Student: Which surface of the target does this nanobody cover?

Tutor: It covers several strands and neighbouring loops of PilZ, a type IV fimbriae assembly protein from Acidithiobacillaceae. Every structure and outcome here comes from computation, with no measured affinity behind it.

Student: The target sequence is: MELQAEAGGAAKALSVVLRDATAVQRYYMPNIKGGGVLVETLNLLPIGTEVLLMITLPDGQPRAPVMGKVVWVTPPDNREGRPPAIGVQFVNDRSGVLIRIQNALSGLPRNDGEVLSF

The starting nanobody is: QWQLVESGGGLVQAGGSLRLSCTASGFTFRIDSMGWYRQTAGNEREWVALIFSNGTPSYADSVKGRFTISRDNAKNTVYLQMNSLKPEDTAVYYCTAVLELDSGSDLPLYWGQGTPVTVSS

Predicted starting complex, target first:
Amino acid sequence: MELQAEAGGAAKALSVVLRDATAVQRYYMPNIKGGGVLVETLNLLPIGTEVLLMITLPDGQPRAPVMGKVVWVTPPDNREGRPPAIGVQFVNDRSGVLIRIQNALSGLPRNDGEVLSF
Amino acid sequence: QWQLVESGGGLVQAGGSLRLSCTASGFTFRIDSMGWYRQTAGNEREWVALIFSNGTPSYADSVKGRFTISRDNAKNTVYLQMNSLKPEDTAVYYCTAVLELDSGSDLPLYWGQGTPVTVSS
Repeated sequence: MELQAEAGGAAKALSVVLRDATAVQRYYMPNIKGGGVLVETLNLLPIGTEVLLMITLPDGQPRAPVMGKVVWVTPPDNREGRPPAIGVQFVNDRSGVLIRIQNALSGLPRNDGEVLSF
Repeated sequence: QWQLVESGGGLVQAGGSLRLSCTASGFTFRIDSMGWYRQTAGNEREWVALIFSNGTPSYADSVKGRFTISRDNAKNTVYLQMNSLKPEDTAVYYCTAVLELDSGSDLPLYWGQGTPVTVSS
């Protein structure tokens, strides 16, 4: 068998840097099963695309690699000026990224309240 | 032009050991991290171990304490020492390299051809 590792070349890796709890709150997608993250990128990958997420969290621990799948993409008529983005669902989170995200959110001051509803 | 050359896979009995190695060559930009992923019979790809350029390792929970990743930066080579192997470690193991570019969140990710590891009971 001479199959290349998926003839389309390397799968994408996406760096996601969440430097403080406010950034975690902004980009974490709690309504996605298993959790997910919104990634601002001009490379609007198709829904279903598998990616490697390299997530930097503000807890001082090493970057967390996690496989993900694109489940949302900025609509083509996004004329209201939102940055282009994709929503990525965590797949088989063996790095414990979801727990680390939840820990980062529990440290937020209670000025928004909504952080604790998830 | 670039290459990821893997070696060290094979057949081993449960409880045994294998050492995988992977050498990166032909990359003209900085390698941020190297590591290993595996694909099991169920077609599930999972992260195994990753080591950053500063030598900091990270492991999936399923392999902590049994597997050790190390890196020789002078040779752009990563090693995975796999001890106390179990039948569930049976998979094709892929060397990976993630490169650092100066722009954006998109990082090039490269995969080797994969080296099969079979752990028999």

I number each chain sequentially, without an antibody scheme. In the binder, CDR2 Phe52 rests against target Arg63, while CDR3 Leu107 touches target Ser15 and shares a backbone hydrogen bond with Ala13. What do p.Phe52Trp and p.Leu107Tyr do?

Tutor: Predicted binding is about unchanged, so the start remains the working design. The variant cannot be placed reliably, leaving its contacts unknown.

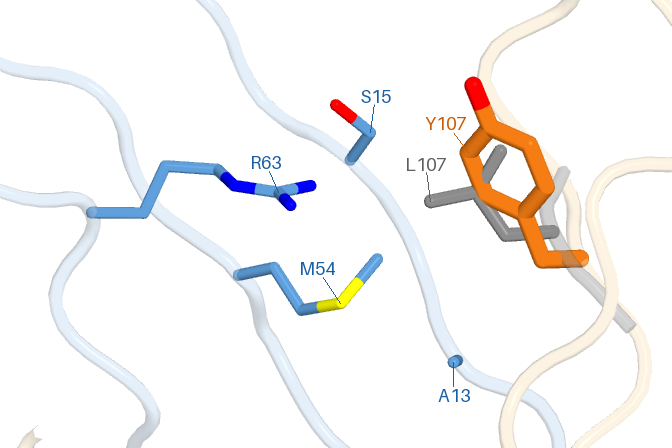
Binder p.Leu107Tyr is shown with target Ala13, Ser15, Met54 and Arg63, the old side chain gray, the new orange and the target blue. Only one of the repeated predictions is pictured each time, with dashes for its possible hydrogen bonds; only those that persist from model to model count as bonds in the text.

Student: In CDR3, Asp106 grazes target Ala13, Leu14 and Asn43, and Leu109 lies against target Lys12 and Leu52. What about p.Asp106Leu with p.Leu109Phe?

Tutor: That design ranks lower. Without a dependable pose, neither substitution can be singled out.

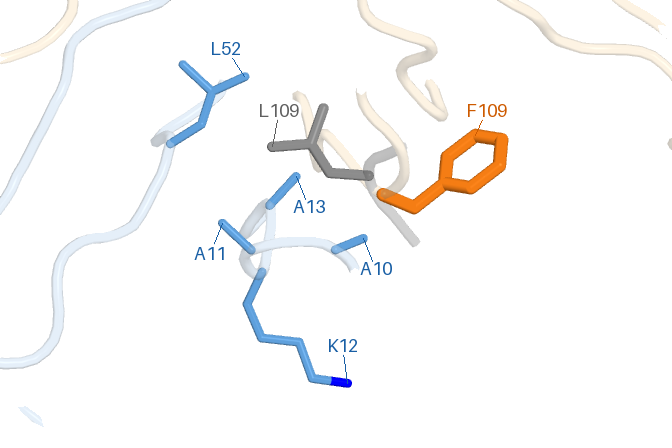
Binder p.Leu109Phe is overlaid on the earlier pose, near target Lys12 and Leu52.

Student: CDR3 Pro108 has no lasting target contact. How does p.Pro108Met fare?

Tutor: Predicted binding is greatly improved, and this becomes the working design. Met108 nestles against target Ala11 and Lys12, and binder Leu107 reaches target Met54, though two framework residues lose contacts with target Arg94 and Ser95. Methionine probably adds nonpolar packing, and removing proline may let the backbone fit the target strand better.

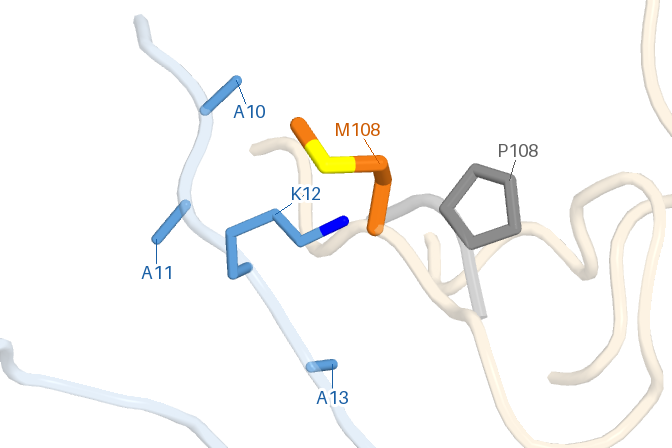
Binder p.Pro108Met appears beside target Ala10 through Ala13.

Student: CDR1 Ser33 only brushes target Met54. And p.Ser33Glu?

Tutor: It is predicted to diminish binding. Glu33 forms a salt bridge with target Arg63, but the pose shifts and binder Phe52 leaves target Met54. Binder Asp32 already pairs with that arginine, so another acid may not repay the rearrangement.

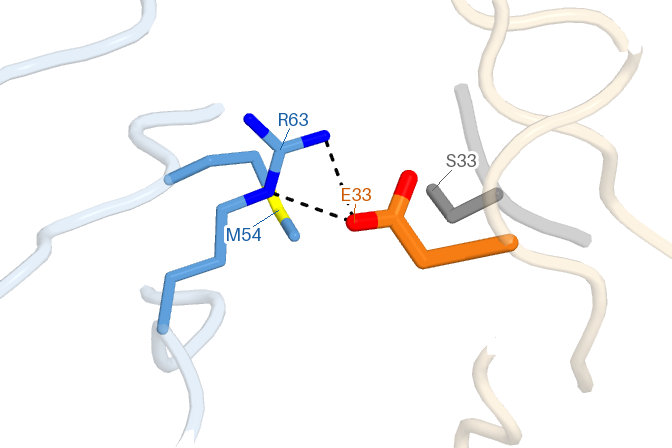
Binder p.Ser33Glu appears with target Met54 and Arg63.

Student: CDR2 Ser58 lightly touches target Pro65. What follows from p.Ser58Asp?

Tutor: Predicted binding is reduced. Asp58 merely skims target Arg63, Ala64 and Pro65, perhaps bringing a charge to the interface without a good partner.

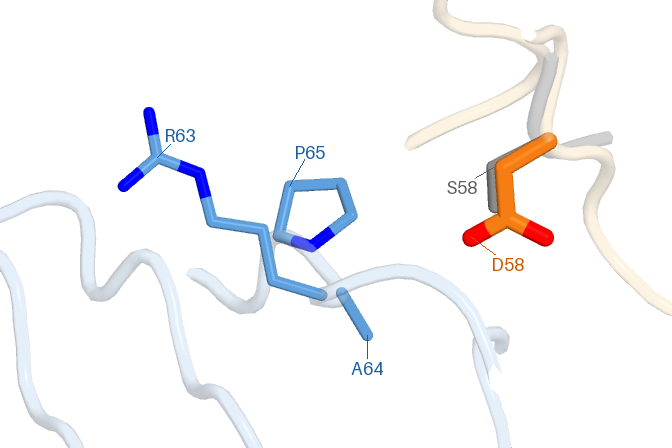
Binder p.Ser58Asp is drawn with target Arg63, Ala64 and Pro65.

Student: Binder Phe52 now contacts target Met54 and Arg63, and CDR3 Tyr110 covers target Ala10. What of p.Phe52Met with p.Tyr110Asp?

Tutor: The pair ranks far lower and yields no trustworthy pose. Losing two aromatic packing surfaces is a plausible cause, though their shares are unknown.

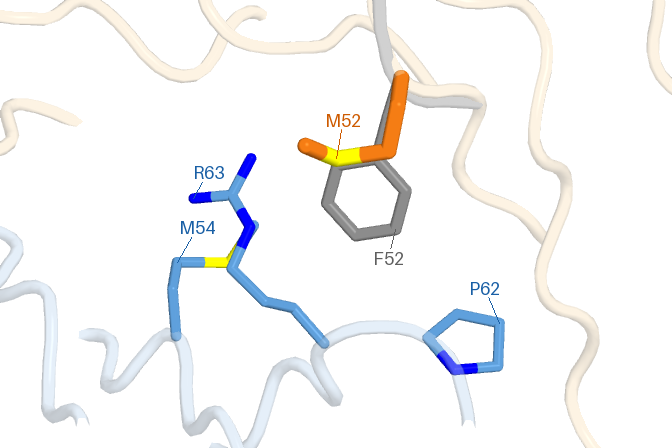
Binder p.Phe52Met is overlaid on the earlier pose, near target Met54, Pro62 and Arg63.

Student: CDR3 Ser105 pairs its backbone with target Ser15. Binder Leu107 does so with target Ala13, also touching Ser15 and Met54. How about p.Ser105Asn and p.Leu107Met?

Tutor: Together they are predicted to boost binding, and both join the working design. The backbone bonds persist, Met107 additionally reaches target Leu14, and binder Gln113 meets target Glu6. Flexible methionine may fit the strand more closely, but either substitution could contribute.

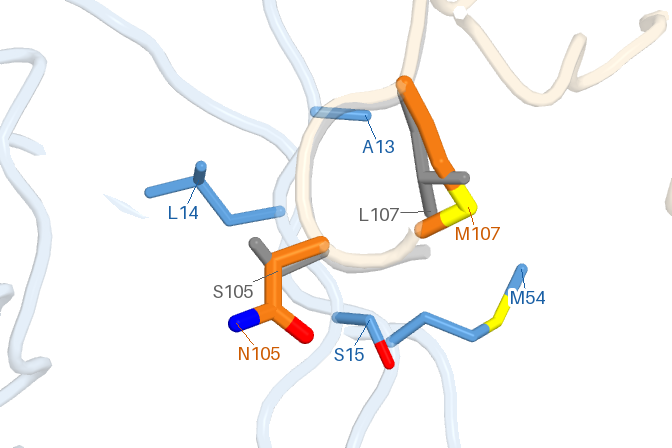
Binder p.Ser105Asn and p.Leu107Met appear with target Ala13, Leu14, Ser15 and Met54.

Student: Binder Met108 lies against target Ala11 and Lys12, while binder Leu109 bonds to the Ala11 backbone and touches target Leu52. What happens with p.Met108Lys and p.Leu109Asp?

Tutor: By the model, this design is far less likely to bind, and its placement is uncertain. Charges probably suit these packing positions poorly, with lysine near target Lys12 and aspartate facing a leucine.

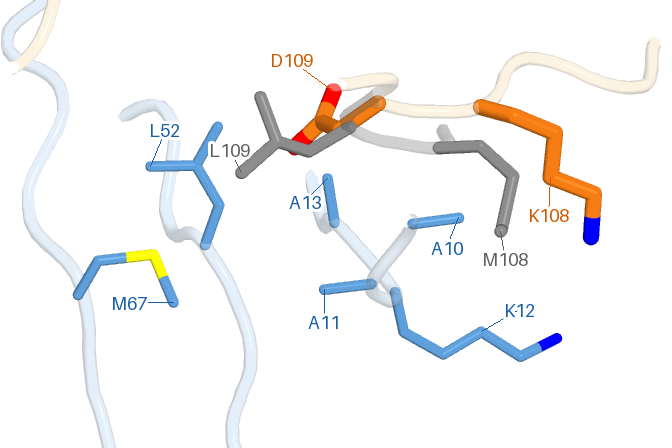
Binder p.Met108Lys and p.Leu109Asp are overlaid on the earlier pose, near target Ala11, Lys12 and Leu52.

Student: Binder Met107 touches target Ala13 through Ser15 and Met54, with binder Met108 alongside on Ala11 and Lys12. What about p.Met107Val and p.Met108Val?

Tutor: Predicted binding is sharply reduced. No reliable pose emerges, but short, branched valines may lack the reach of the methionines.

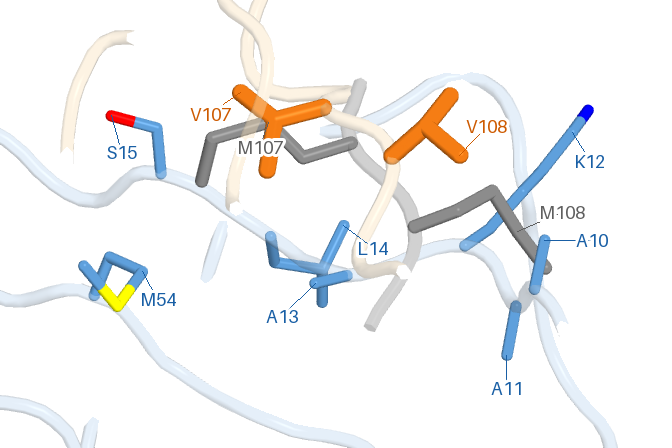
Binder p.Met107Val and p.Met108Val appear with target Ala10 through Ser15 and Met54.

Student: With binder Phe52 on target Met54 and Arg63, and binder Leu109 on target Ala11 and Leu52, how do p.Phe52Trp and p.Leu109Ile fare?

Tutor: They rank far lower. Both new residues keep those partners, and elsewhere binder Met108 gains target Ala10 while binder Gln113 loses target Glu6. The contacts do not explain so large a drop.

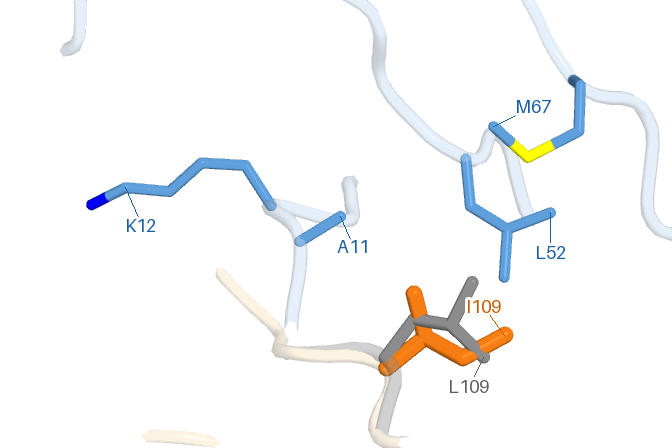
Binder p.Leu109Ile is drawn with target Ala11, Lys12, Leu52 and Met67.

Student: Binder Met107 counts target Leu14 among its partners, and binder Leu109 leans on target Leu52. What do p.Met107Leu and p.Leu109Ala give?

Tutor: Predicted binding is essentially unchanged, so the working design stands. Both those contacts disappear, but the backbone bonds to target Ala13 and Ala11 survive. New hydrogen bonds from binder Arg45 and Ser58 to the target backbone at Gly8 and Arg63 may compensate.

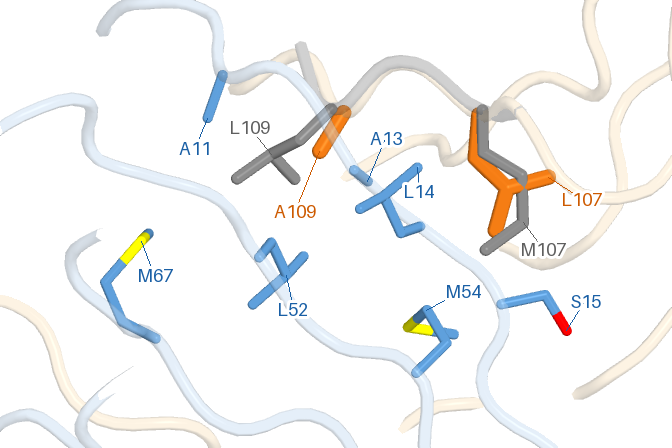
Binder p.Met107Leu and p.Leu109Ala appear with target Ala11, Ala13, Leu14 and Leu52.

Student: CDR1 Asp32 makes a salt bridge with target Arg63, and binder Met107 lines target Ala13 through Ser15. And p.Asp32Tyr with p.Met107Leu?

Tutor: That design ranks much lower, with no dependable pose. Since leucine at 107 is tolerated in other designs, removing the acid is the likelier cause, though it is not isolated.

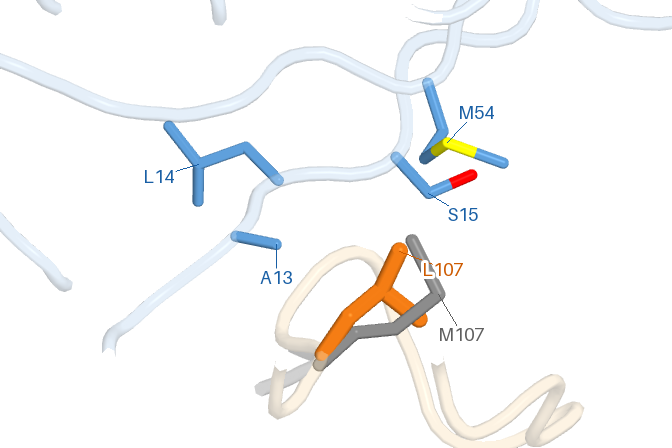
Binder p.Met107Leu appears beside target Ala13, Leu14, Ser15 and Met54.

Student: Binder Ser58 now touches target Pro62, while binder Asp106 grazes target Ala13, Leu14 and Thr41. What about p.Ser58Asn and p.Asp106Glu?

Tutor: Predicted binding is improved, and the working design takes both. Asn58 keeps target Pro62 and hydrogen-bonds to the Arg63 backbone, while Glu106 reaches target Asn43. Binder Asn105 gains a bond to the backbone of target Glu40, although binder Met107 loses target Met54. Glutamate's length may help, as may asparagine's amide, which can donate a hydrogen bond where the earlier aspartate at 58 cannot.

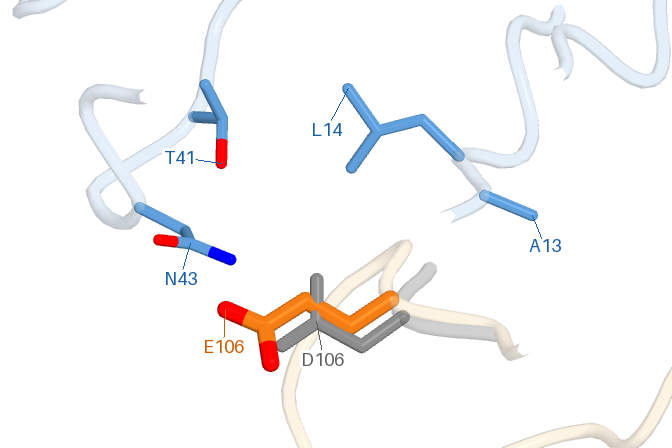
Binder p.Asp106Glu is drawn with target Ala13, Leu14, Thr41 and Asn43.

Student: CDR2 Pro57 skims target Pro62, and binder Asn105 bonds to the target backbone at Ser15 and Glu40. How do p.Pro57Gly and p.Asn105Asp compare?

Tutor: They are predicted to diminish binding. Gly57 still skims Pro62, but Asp105 holds no steady contact. Losing the amide donor may release that end of CDR3, and glycine may loosen CDR2.

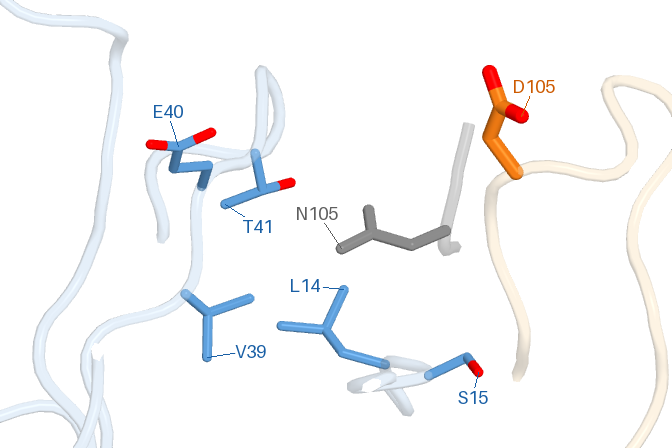
Binder p.Asn105Asp appears near target Ser15, Val39 and Glu40.

Student: Binder Asn58 engages target Pro62 and Arg63, and binder Met108 target Ala11 and Lys12. What of p.Asn58Thr with p.Met108Glu?

Tutor: This design is less likely to bind, by the model. Thr58 touches target Pro65 instead, without the hydrogen bond, and Glu108 only brushes the strand. Either loss could matter.

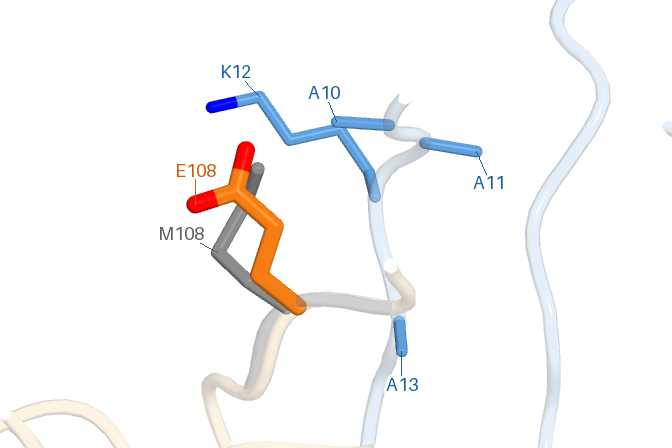
Binder p.Met108Glu appears beside target Ala10 through Ala13.

Student: Binder Met107 spans target Ala13 through Ser15, and binder Tyr110 sits on target Ala10. What do p.Met107Phe and p.Tyr110Val do?

Tutor: Predicted binding is greatly reduced. Val110 retains Ala10, but Phe107 misses target Leu14, and binder Asn105 loses its bonds to target Ser15. The rigid ring may disturb the strand pairing, though valine could also contribute.

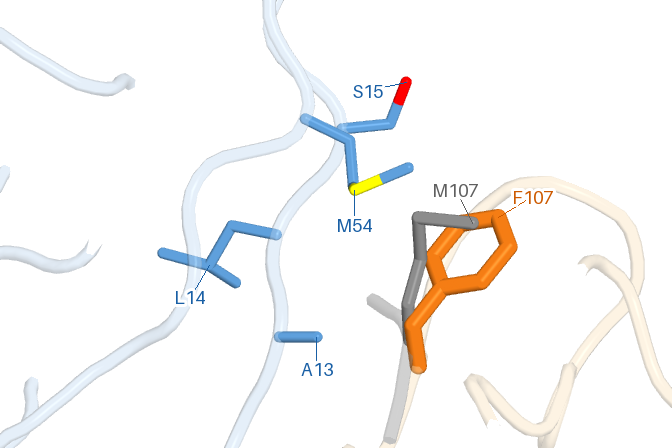
Binder p.Met107Phe is drawn with target Ala13, Leu14, Ser15 and Met54.

Student: Which design ranks highest overall?

Tutor: The one carrying p.Ser58Asn, p.Ser105Asn, p.Asp106Glu, p.Leu107Met and p.Pro108Met ranks far above the start, with a confidently predicted interface.

Its sequence is: QWQLVESGGGLVQAGGSLRLSCTASGFTFRIDSMGWYRQTAGNEREWVALIFSNGTPNYADSVKGRFTISRDNAKNTVYLQMNSLKPEDTAVYYCTAVLELDSGNEMMLYWGQGTPVTVSS

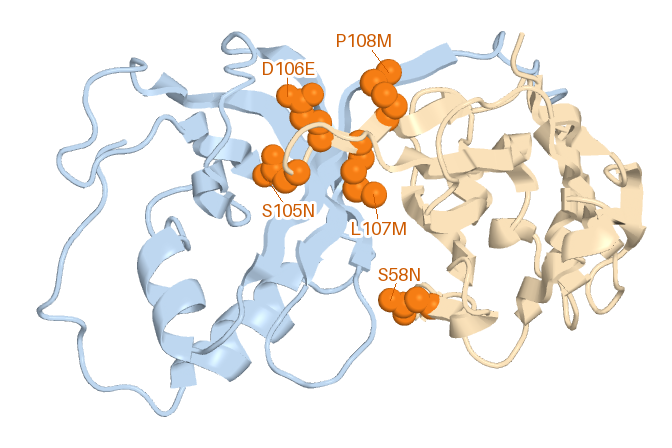
The final complex shows the target in pale blue and the binder in pale orange, with substituted side chains as orange spheres.

Student: So what does this target want from a binder?

Tutor: The predictions favor an extended CDR3 and adjoining framework that pair backbone to backbone with the target: binder positions 105, 107, 109, 111 and 113 meet target Ser15, Ala13, Ala11, Gly9 and Glu6. Along this stretch they favor flexible nonpolar side chains, most clearly methionine at 108, with methionine or leucine at 107. Asparagines at 58 and 105 and glutamate at 106 are also favored, though each arrives in a pair.

Elsewhere, the favored binder keeps Asp32 against target Arg63, Phe52 on target Met54 and Arg63, and Tyr110 on target Ala10. Designs rank lower with acids at binder 33 or 58, and with paired substitutions that put charges at 105 or 108 through 110, or valine or isoleucine within 107 through 110. An added contact, even a salt bridge, does not by itself ensure better predicted binding.